Nanobody mutants against an HTH merR-type domain-containing protein

Target, an HTH merR-type domain-containing protein: MAYTIKEVEEKTGISCFTLRFWATKGVFAFVERDKNGVKYFSDKDLEWVRWVDWLRKTGMPIKDIVAYIHACHQGLDTMPMRKKMLDKQYEMLMQNIADLQNIAQHLEKKIGIYADSIAQQGKDLLNPKSNQYLSCKTVKRKSPKKIAEATANIAETTKKIAQIASKTDNASKTTA

Starting nanobody, numbered sequentially rather than by an antibody scheme: EVQLVESGGGLVQAGGSLRLSCVASGITFDFGFIAWYRQPPGNERDWVATILPRFTLYADSVKGRFTVSRDNAKNTLYLQMNSLEPEDTATYYCWDFKNKIWGQGTLVTVSS

Backbone model:
């Protein structure tokens, strides 16, 4: 089968604007042209498009992707080199994942502090504009009764948030 | 006309060092597309190292012993080879794999 850029967009979900941008960077140097100079993509070229999209999602820059594609077109001699390109990209991706996990953990702790403050009708501890601002210090404990009440209020709020999220997901996926 | 010329090969004893050069003429190097390969006597070519925009990559067999560097003013790529072993005996080539241009090669012989 031979596909136009628009048909490639339909088959892959990658926008025509993105595909044209890749073309200007040399990603499609090996894609054939018809008698009018218009690029036409084979079924194998669609696999290249999907590979390029996937490599981009790992964070590989376009220049490195073009080098990878040129290496592929040279055949087996470049296989060890191509593996090392992917090894390095995998290493970088795993480092980014670890960084994001640490950020998410810090965000979770800050959300907990807000939940405690709301439950205790408490201080504005994480707002730098507040006189109560507490950067890295530990919040002092409240009486057991107020802690018990705050815990109950947090649990109720958590249920409501979960119910709202479930309704939103159902509305976007459910027909009438 | 585009040409790649390697030099710096020779006979060296095990544990020694050599520096190979790859000089391009007719074009400026495109740094994302140049690799060093070697061909041991009677064997197929093996990948040695590749210079990329973000990194230089090395085959496991040479990592830590070989270093690629460049001199843009001289349009030259270097391969510094340290702690040479008899298994490093080969003809060494630089290769522009975008333009499909190989150099003539330079012979490195490592004696025990």
């Amino acid at each position: 089968m031979a596909y136009t850029i628009k048909e490639v967009e339909e088959k892959t979900g990658i926008s025509c604007f993105t595909l044209r941008f890749w073309a200007t960077k040399g990603v499609f140097a090996f894609v054939e042209r018809d008698k009018n100079g218009v690029k036409y993509f084979s079924d194998k070229d669609l696999e290249w498009v999907r590979w390029v999209d996937w490599l981009r999602k790992t964070g590989m820059p376009i220049k490195d992707i073009v080098a990878y594609i040129h290496a592929c077109h040279q055949g087996l001699d470049t296989m060890p080199m191509r593996k090392k390109m992917l090894d390095k990209q995998y290493e970088m991706l795993m480092q980014n994942i670890a960084d994001l996990q640490n950020i998410a953990q810090h965000l979770e702790k800050k959300i907990g502090i807000y939940a405690d403050s709301i439950a205790q009708q408490g201080k504005d501890l994480l707002n730098p504009k507040s006189n109560q601002y507490l950067s890295c210090k530990t919040v002092k404990r409240k009486s057991p009764k107020k802690i018990a009440e705050a815990t109950a209020n947090i649990a109720e709020t958590t249920k409501k948030i979960a119910q709202i999220a479930s309704k939103t997901d159902n509305a976007s996926k459910t027909t009438a | 006309e585009v040409q790649l010329v390697e030099s710096g090969g020779g006979l060296v004893q095990a544990g020694g060092s050599l520096r190979l050069s790859c000089v391009a003429s007719g074009i400026t190097f495109d740094f994302g597309f140049i690799a060093w390969y070697r061909q041991p006597p009677g064997n197929e070519r093996d990948w040695v190292a590749t210079i990329l925009p973000r990194f230089t990559l090395y085959a496991d067999s040479v990592k830590g012993r070989f270093t690629v560097s460049r001199d843009n003013a001289k349009n030259t790529l270097y391969l510094q080879m340290n702690s040479l072993e008899p298994e490093d005996t080969a003809t060494y080539y630089c290769w522009d794999f975008k333009n499909k241009i190989w150099g003539q090669g330079t012979l490195v012989t490592v004696s025990s």

All structures were predicted, and every change in binding reflects how a model rated the mutant's interface, with nothing measured.

1. T50Y, in CDR2, scored below the starting design. The binder's Thr50 had rested against target Met81, and with tyrosine there the model could not place the nanobody reliably. The ring may have been too large for a space that threonine fitted.

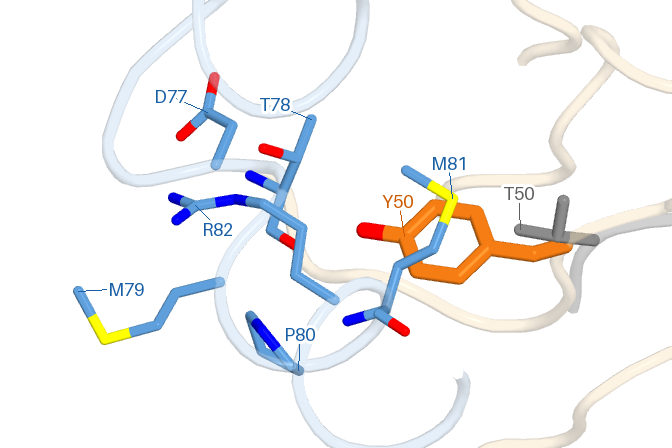
T50Y laid onto the earlier pose, with the old side chain gray, the new one orange and target residues Asp77 to Arg82 blue. Throughout, dashed lines are the polar contacts of just the one model drawn; the text follows the consensus of the predictions, so the two can differ.

2. L52F, also in CDR2, underperformed the incumbent, still the starting design, in silico. Leu52 had made a hydrophobic contact with target Met85, whereas the mutant had no dependable binding geometry. Phenylalanine is hydrophobic too, so size or shape was the likelier problem.

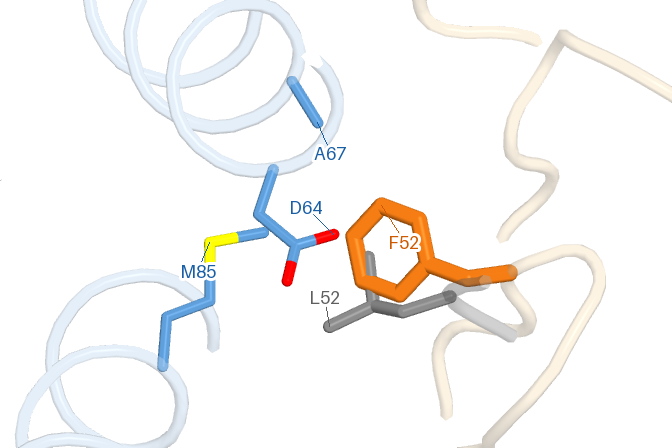
L52F overlaid on the earlier pose, with target Asp64, Ala67 and Met85.

3. G32Q, L52M and F97H, one swap in each CDR, were together inferior by the score. In the incumbent, Gly32 grazed target Ala67 and Leu52 met target Met85, while Phe97 lay against target Ala67, His70, Ala71 and Met81 and hydrogen-bonded through its backbone to Gln74. The mutant's placement was uncertain. A polar histidine may have suited that largely nonpolar patch poorly, but no swap could be blamed individually.

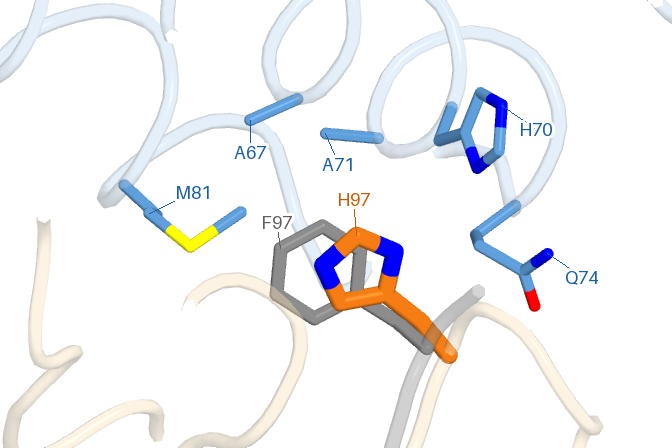
F97H among target Ala67, His70, Ala71, Gln74 and Met81.

4. F33L, in CDR1, was expected to hurt binding. The Phe33 ring had covered Val66, Ala67 and His70 on a target helix, and no trustworthy complex emerged with leucine. The smaller, branched side chain perhaps could not span the same surface.

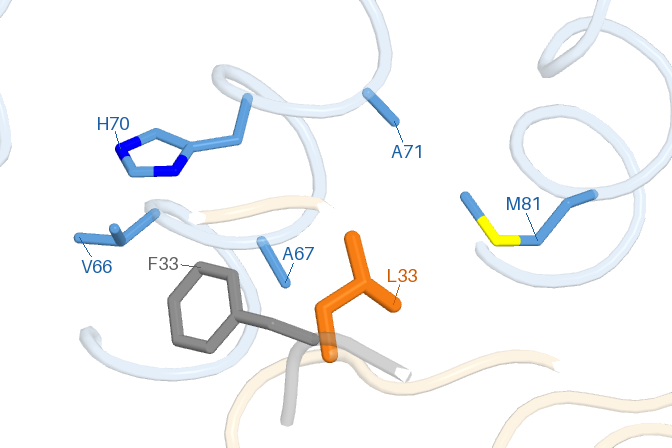
F33L beside target Val66, Ala67, His70, Ala71 and Met81.

5. With K98N in CDR3, the mutant scored below the incumbent. Lys98 had leaned on target His70, a contact that the shorter asparagine might not reach, although the new structure was too uncertain to confirm this.

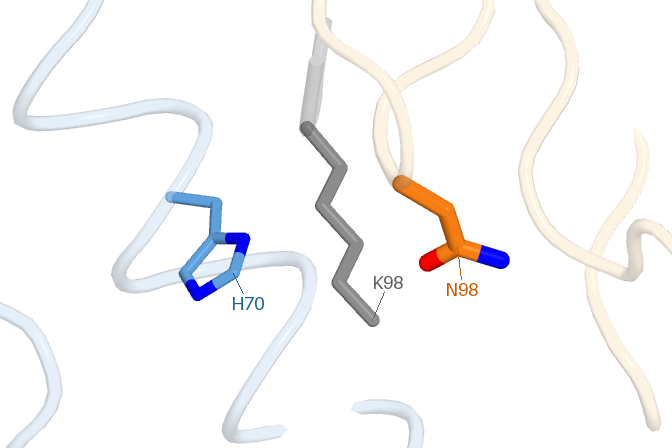
K98N next to target His70.

6. The CDR2 swap F55L underperformed in silico. Phe55 had lain against target Lys88 and Met92, whose long side chains offer a good surface for a ring. Leucine plausibly covered less of it, but its contacts could not be assigned.

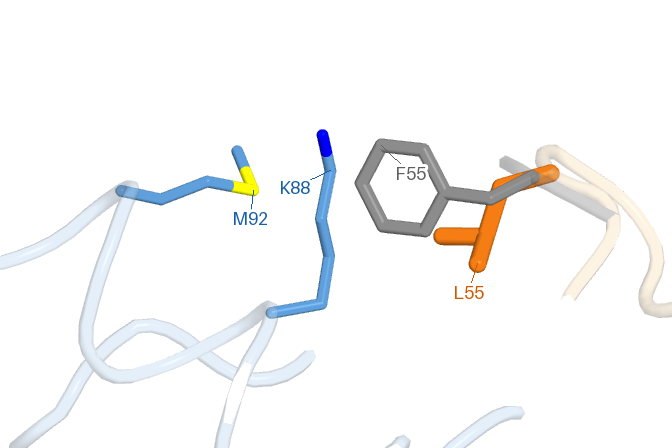
F55L superimposed on the earlier pose, with target Lys88 and Met92.

7. K98H was inferior to the incumbent by the score. The model found no reliable arrangement to show what replaced the contact between Lys98 and target His70. Taken with K98N, this suggested that lysine's length or positive charge mattered here.

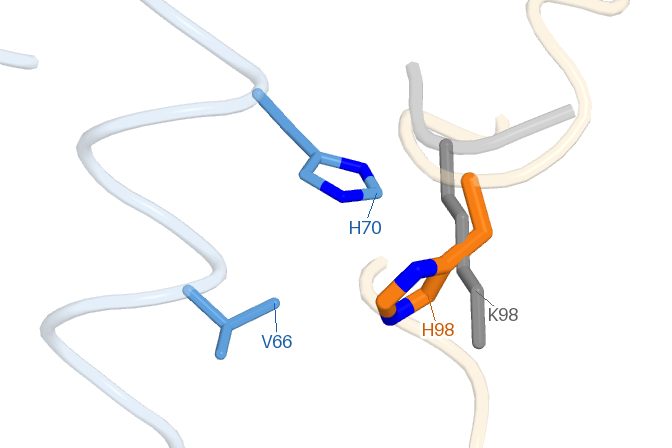
K98H with target Val66 and His70.

8. F97W scored about level with the incumbent and was not kept. Trp97 retained phenylalanine's contacts, added a hydrogen bond to the backbone of target Ala67, and extended its packing to target Gln74 and Met85. The binder's Leu57 also reached target Lys88. The site evidently had room for a larger aromatic, yet the extra contacts brought no predicted gain.

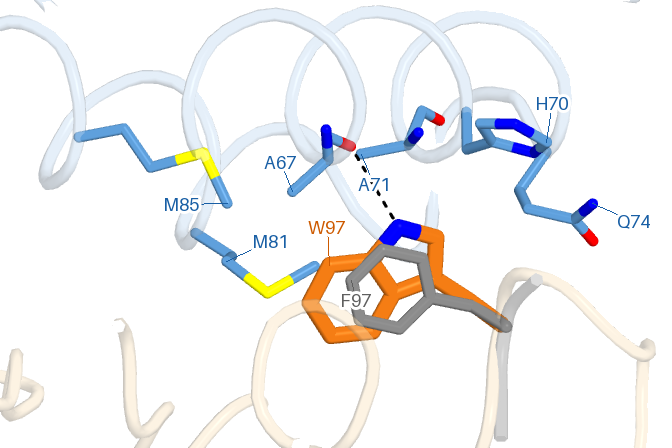
F97W among target Ala67, His70, Ala71, Gln74, Met81 and Met85.

9. P53R, in CDR2, was expected to hurt. Pro53 had only brushed target Lys63 and Asp64, and the arginine mutant could not be positioned with confidence. Losing proline may have loosened the loop, or the new positive charge may have sat badly near Lys63.

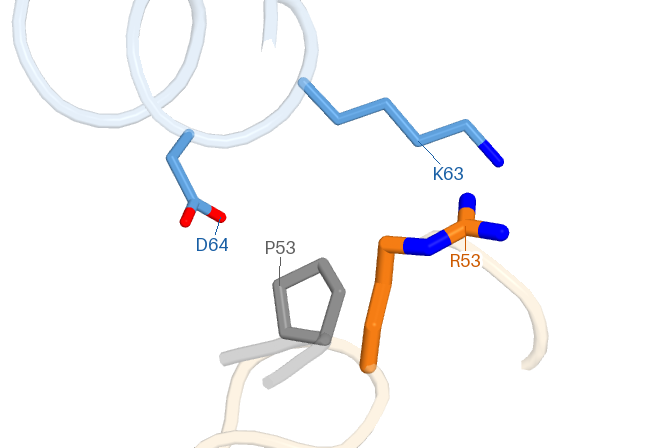
P53R laid onto the earlier pose, near target Lys63 and Asp64.

10. The T50I mutant underperformed the incumbent in silico. Isoleucine might seem a natural partner for target Met81, which Thr50 touched, but the predicted complex was unreliable. Either the modest added bulk or the loss of the hydroxyl could have been responsible.

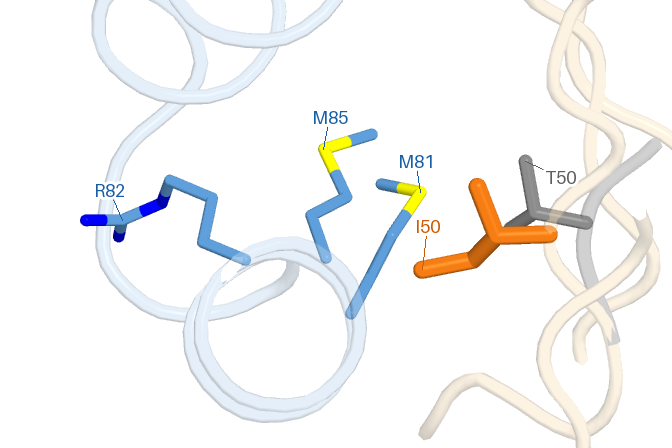
T50I overlaid on the earlier pose, with target Met81, Arg82 and Met85.

11. G32Y in CDR1, combined with P53N and Y58H in CDR2, scored below the incumbent. The original residues had made only glancing contact with the target: Gly32 with Ala67, Pro53 with Lys63 and Asp64, and Tyr58 with Lys84. With no settled placement for the mutant, the contacts did not explain the loss or single out a swap.

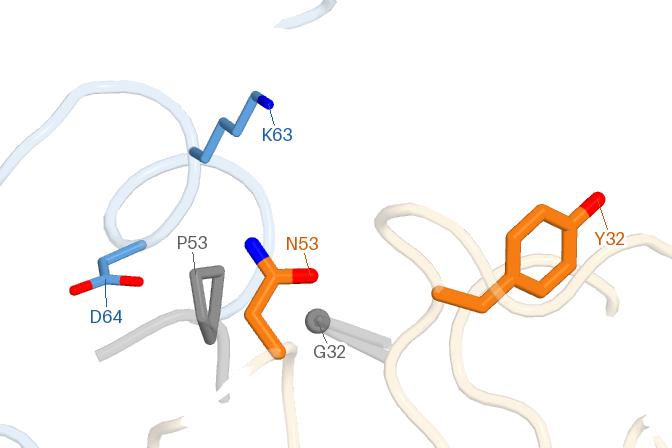
P53N and G32Y superimposed on the earlier pose, with target Lys63 and Asp64.

12. G32D outperformed the incumbent in silico and was carried forward. Gly32 had grazed target Ala67, and Asp32 lightly touched both that residue and target Lys63. A negative charge near the lysine may have been favorable, though no salt bridge appeared and such faint contacts explained little by themselves.

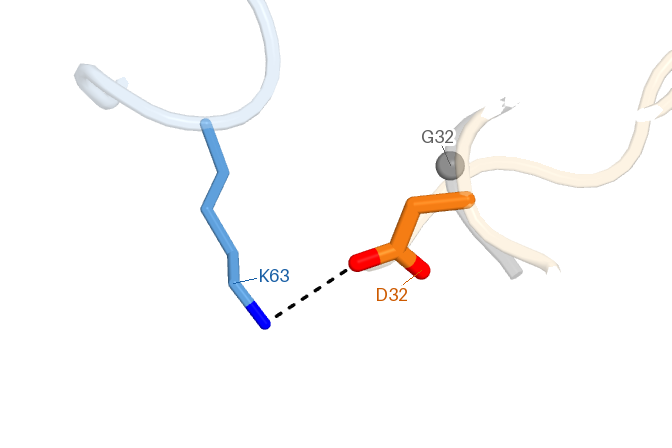
G32D near target Lys63.

13. A35L, in CDR1, scored far below the new incumbent. Ala35 had sat just within reach of target Met81, and with leucine the model lost any clear binding arrangement. The larger side chain probably crowded either the interface or the nanobody's own neighboring residues.

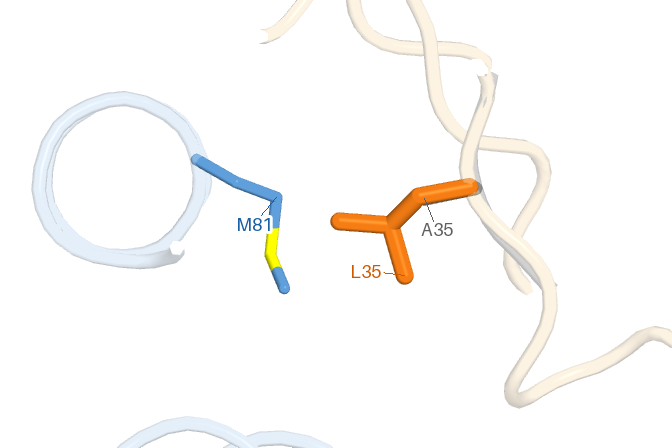
A35L beside target Met81.

14. T50K was far inferior by the score. It put a long, charged side chain where threonine had met the nonpolar target Met81, and no credible complex resulted. Tyrosine, isoleucine and lysine differ in chemistry but are all larger than threonine, so limited space was the simplest common explanation.

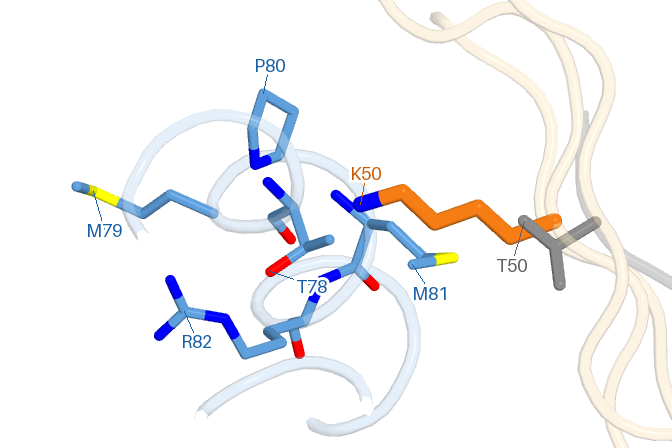
T50K laid onto the earlier pose, with target residues Thr78 to Arg82.

15. W95N, in CDR3, outperformed the incumbent by a wide margin in silico and was kept alongside G32D. Trp95 had pressed against target Gln74 and Thr78, whereas Asn95 hydrogen-bonded to Gln74. The binder's Lys100 gained a hydrogen bond to the backbone of target His73, and framework Trp102 came against target Asp77, while the Phe97 backbone lost its bond to Gln74. A small amide seemed to suit this polar patch and may have let its neighbors settle closer.

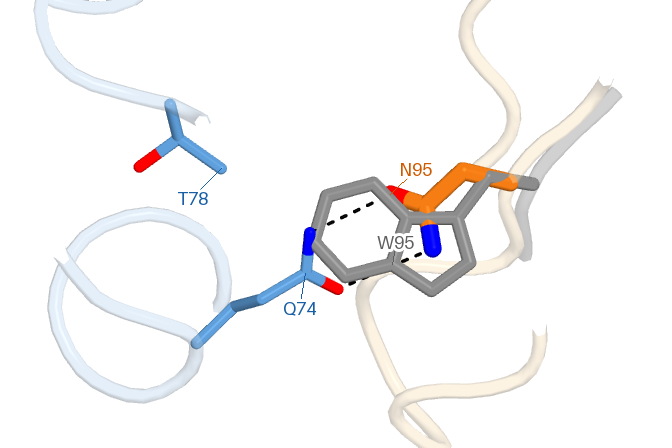
W95N with target Gln74 and Thr78.

16. F55H was expected to hurt relative to the updated incumbent. His55 stayed against target Lys88 but gave up phenylalanine's contact with Met92, and the binder's Arg54 lost its hydrogen bond to target Gln89. As with F55L, reduced coverage of this helix was a plausible cost, at least with arginine next door.

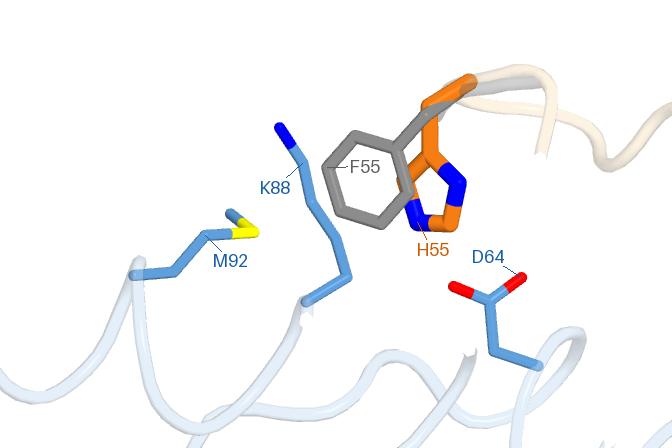
F55H with target Asp64, Lys88 and Met92.

17. R54S, F55H and N95W together scored below the incumbent. In CDR2, Arg54 had touched target Pro61 and Met92, formed a salt bridge with Asp64 and hydrogen-bonded to Gln89; Ser54 made only a hydrogen bond to Asp64. His55 again lacked the Met92 contact. Trp95 returned to target Gln74 and Thr78, the Phe97 backbone bond came back, and the contacts gained by Lys100 and Trp102 disappeared. Undoing W95N was a likely contributor, although this mutant did not isolate it.

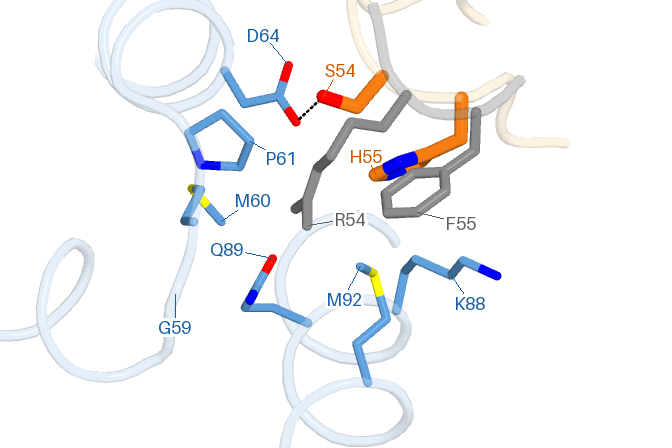
R54S and F55H with target Pro61, Asp64, Lys88, Gln89 and Met92.

18. I34A, R54S and F55H together scored above the incumbent, and all were kept. Ser54 gave up arginine's wider contacts but hydrogen-bonded to target Asp64 through both side chain and backbone. His55 touched target Lys88 without reaching Met92, and the Lys98 backbone gained a hydrogen bond to target His70. Neither Ile34 nor Ala34, in CDR1, contacted the target consistently, so any effect there was presumably indirect. This mutant differed from the previous one in having both Ala34 and Asn95, and no single swap could take the credit.

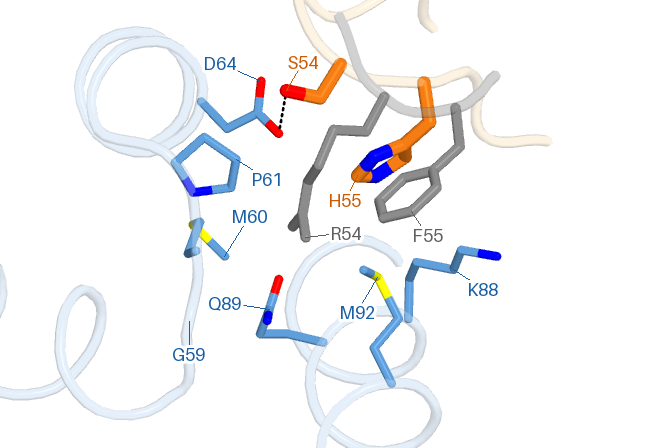
R54S and F55H beside target residues including Pro61, Asp64, Lys88, Gln89 and Met92.

The best design carried G32D, I34A, R54S, F55H and W95N. It scored far above the start, and its interface was predicted with moderate confidence.

Final nanobody: EVQLVESGGGLVQAGGSLRLSCVASGITFDFDFAAWYRQPPGNERDWVATILPSHTLYADSVKGRFTVSRDNAKNTLYLQMNSLEPEDTATYYCNDFKNKIWGQGTLVTVSS

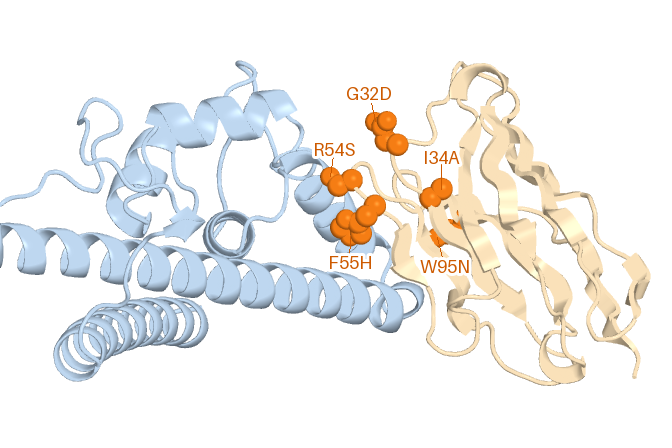
The whole final complex, with the target pale blue, the binder pale orange and the side chains that differ from the start as orange spheres.

Against this target, the predictions favored a hydrophobic center on the binder: Phe33 over target Val66, Ala67 and His70, and phenylalanine or tryptophan at 97 between target Ala67, His70, Ala71 and Met81. Small Ala35 and Thr50 were preferred near target Met81, and Leu52 at target Met85. The binder's Tyr37 hydrogen-bonded to the backbone of target Asp77, Trp47 and Leu57 lined the helix from target Pro80 to Lys88, and Asp60 formed a salt bridge with target Lys84, though these positions were never varied.

Around that center, the predictions favored polar binder residues, above all Asn95 facing target Gln74, along with Asp32 near target Lys63 and Lys98 against target His70. Ser54 at target Asp64 and His55 at target Lys88 were favored only in the company of Ala34 and Asn95. The modelling argued against added bulk at binder positions 35, 50 and 52, tryptophan at 95, arginine at 53, leucine at 33, shorter replacements for Lys98, and exchanging Phe55 alone for leucine or histidine.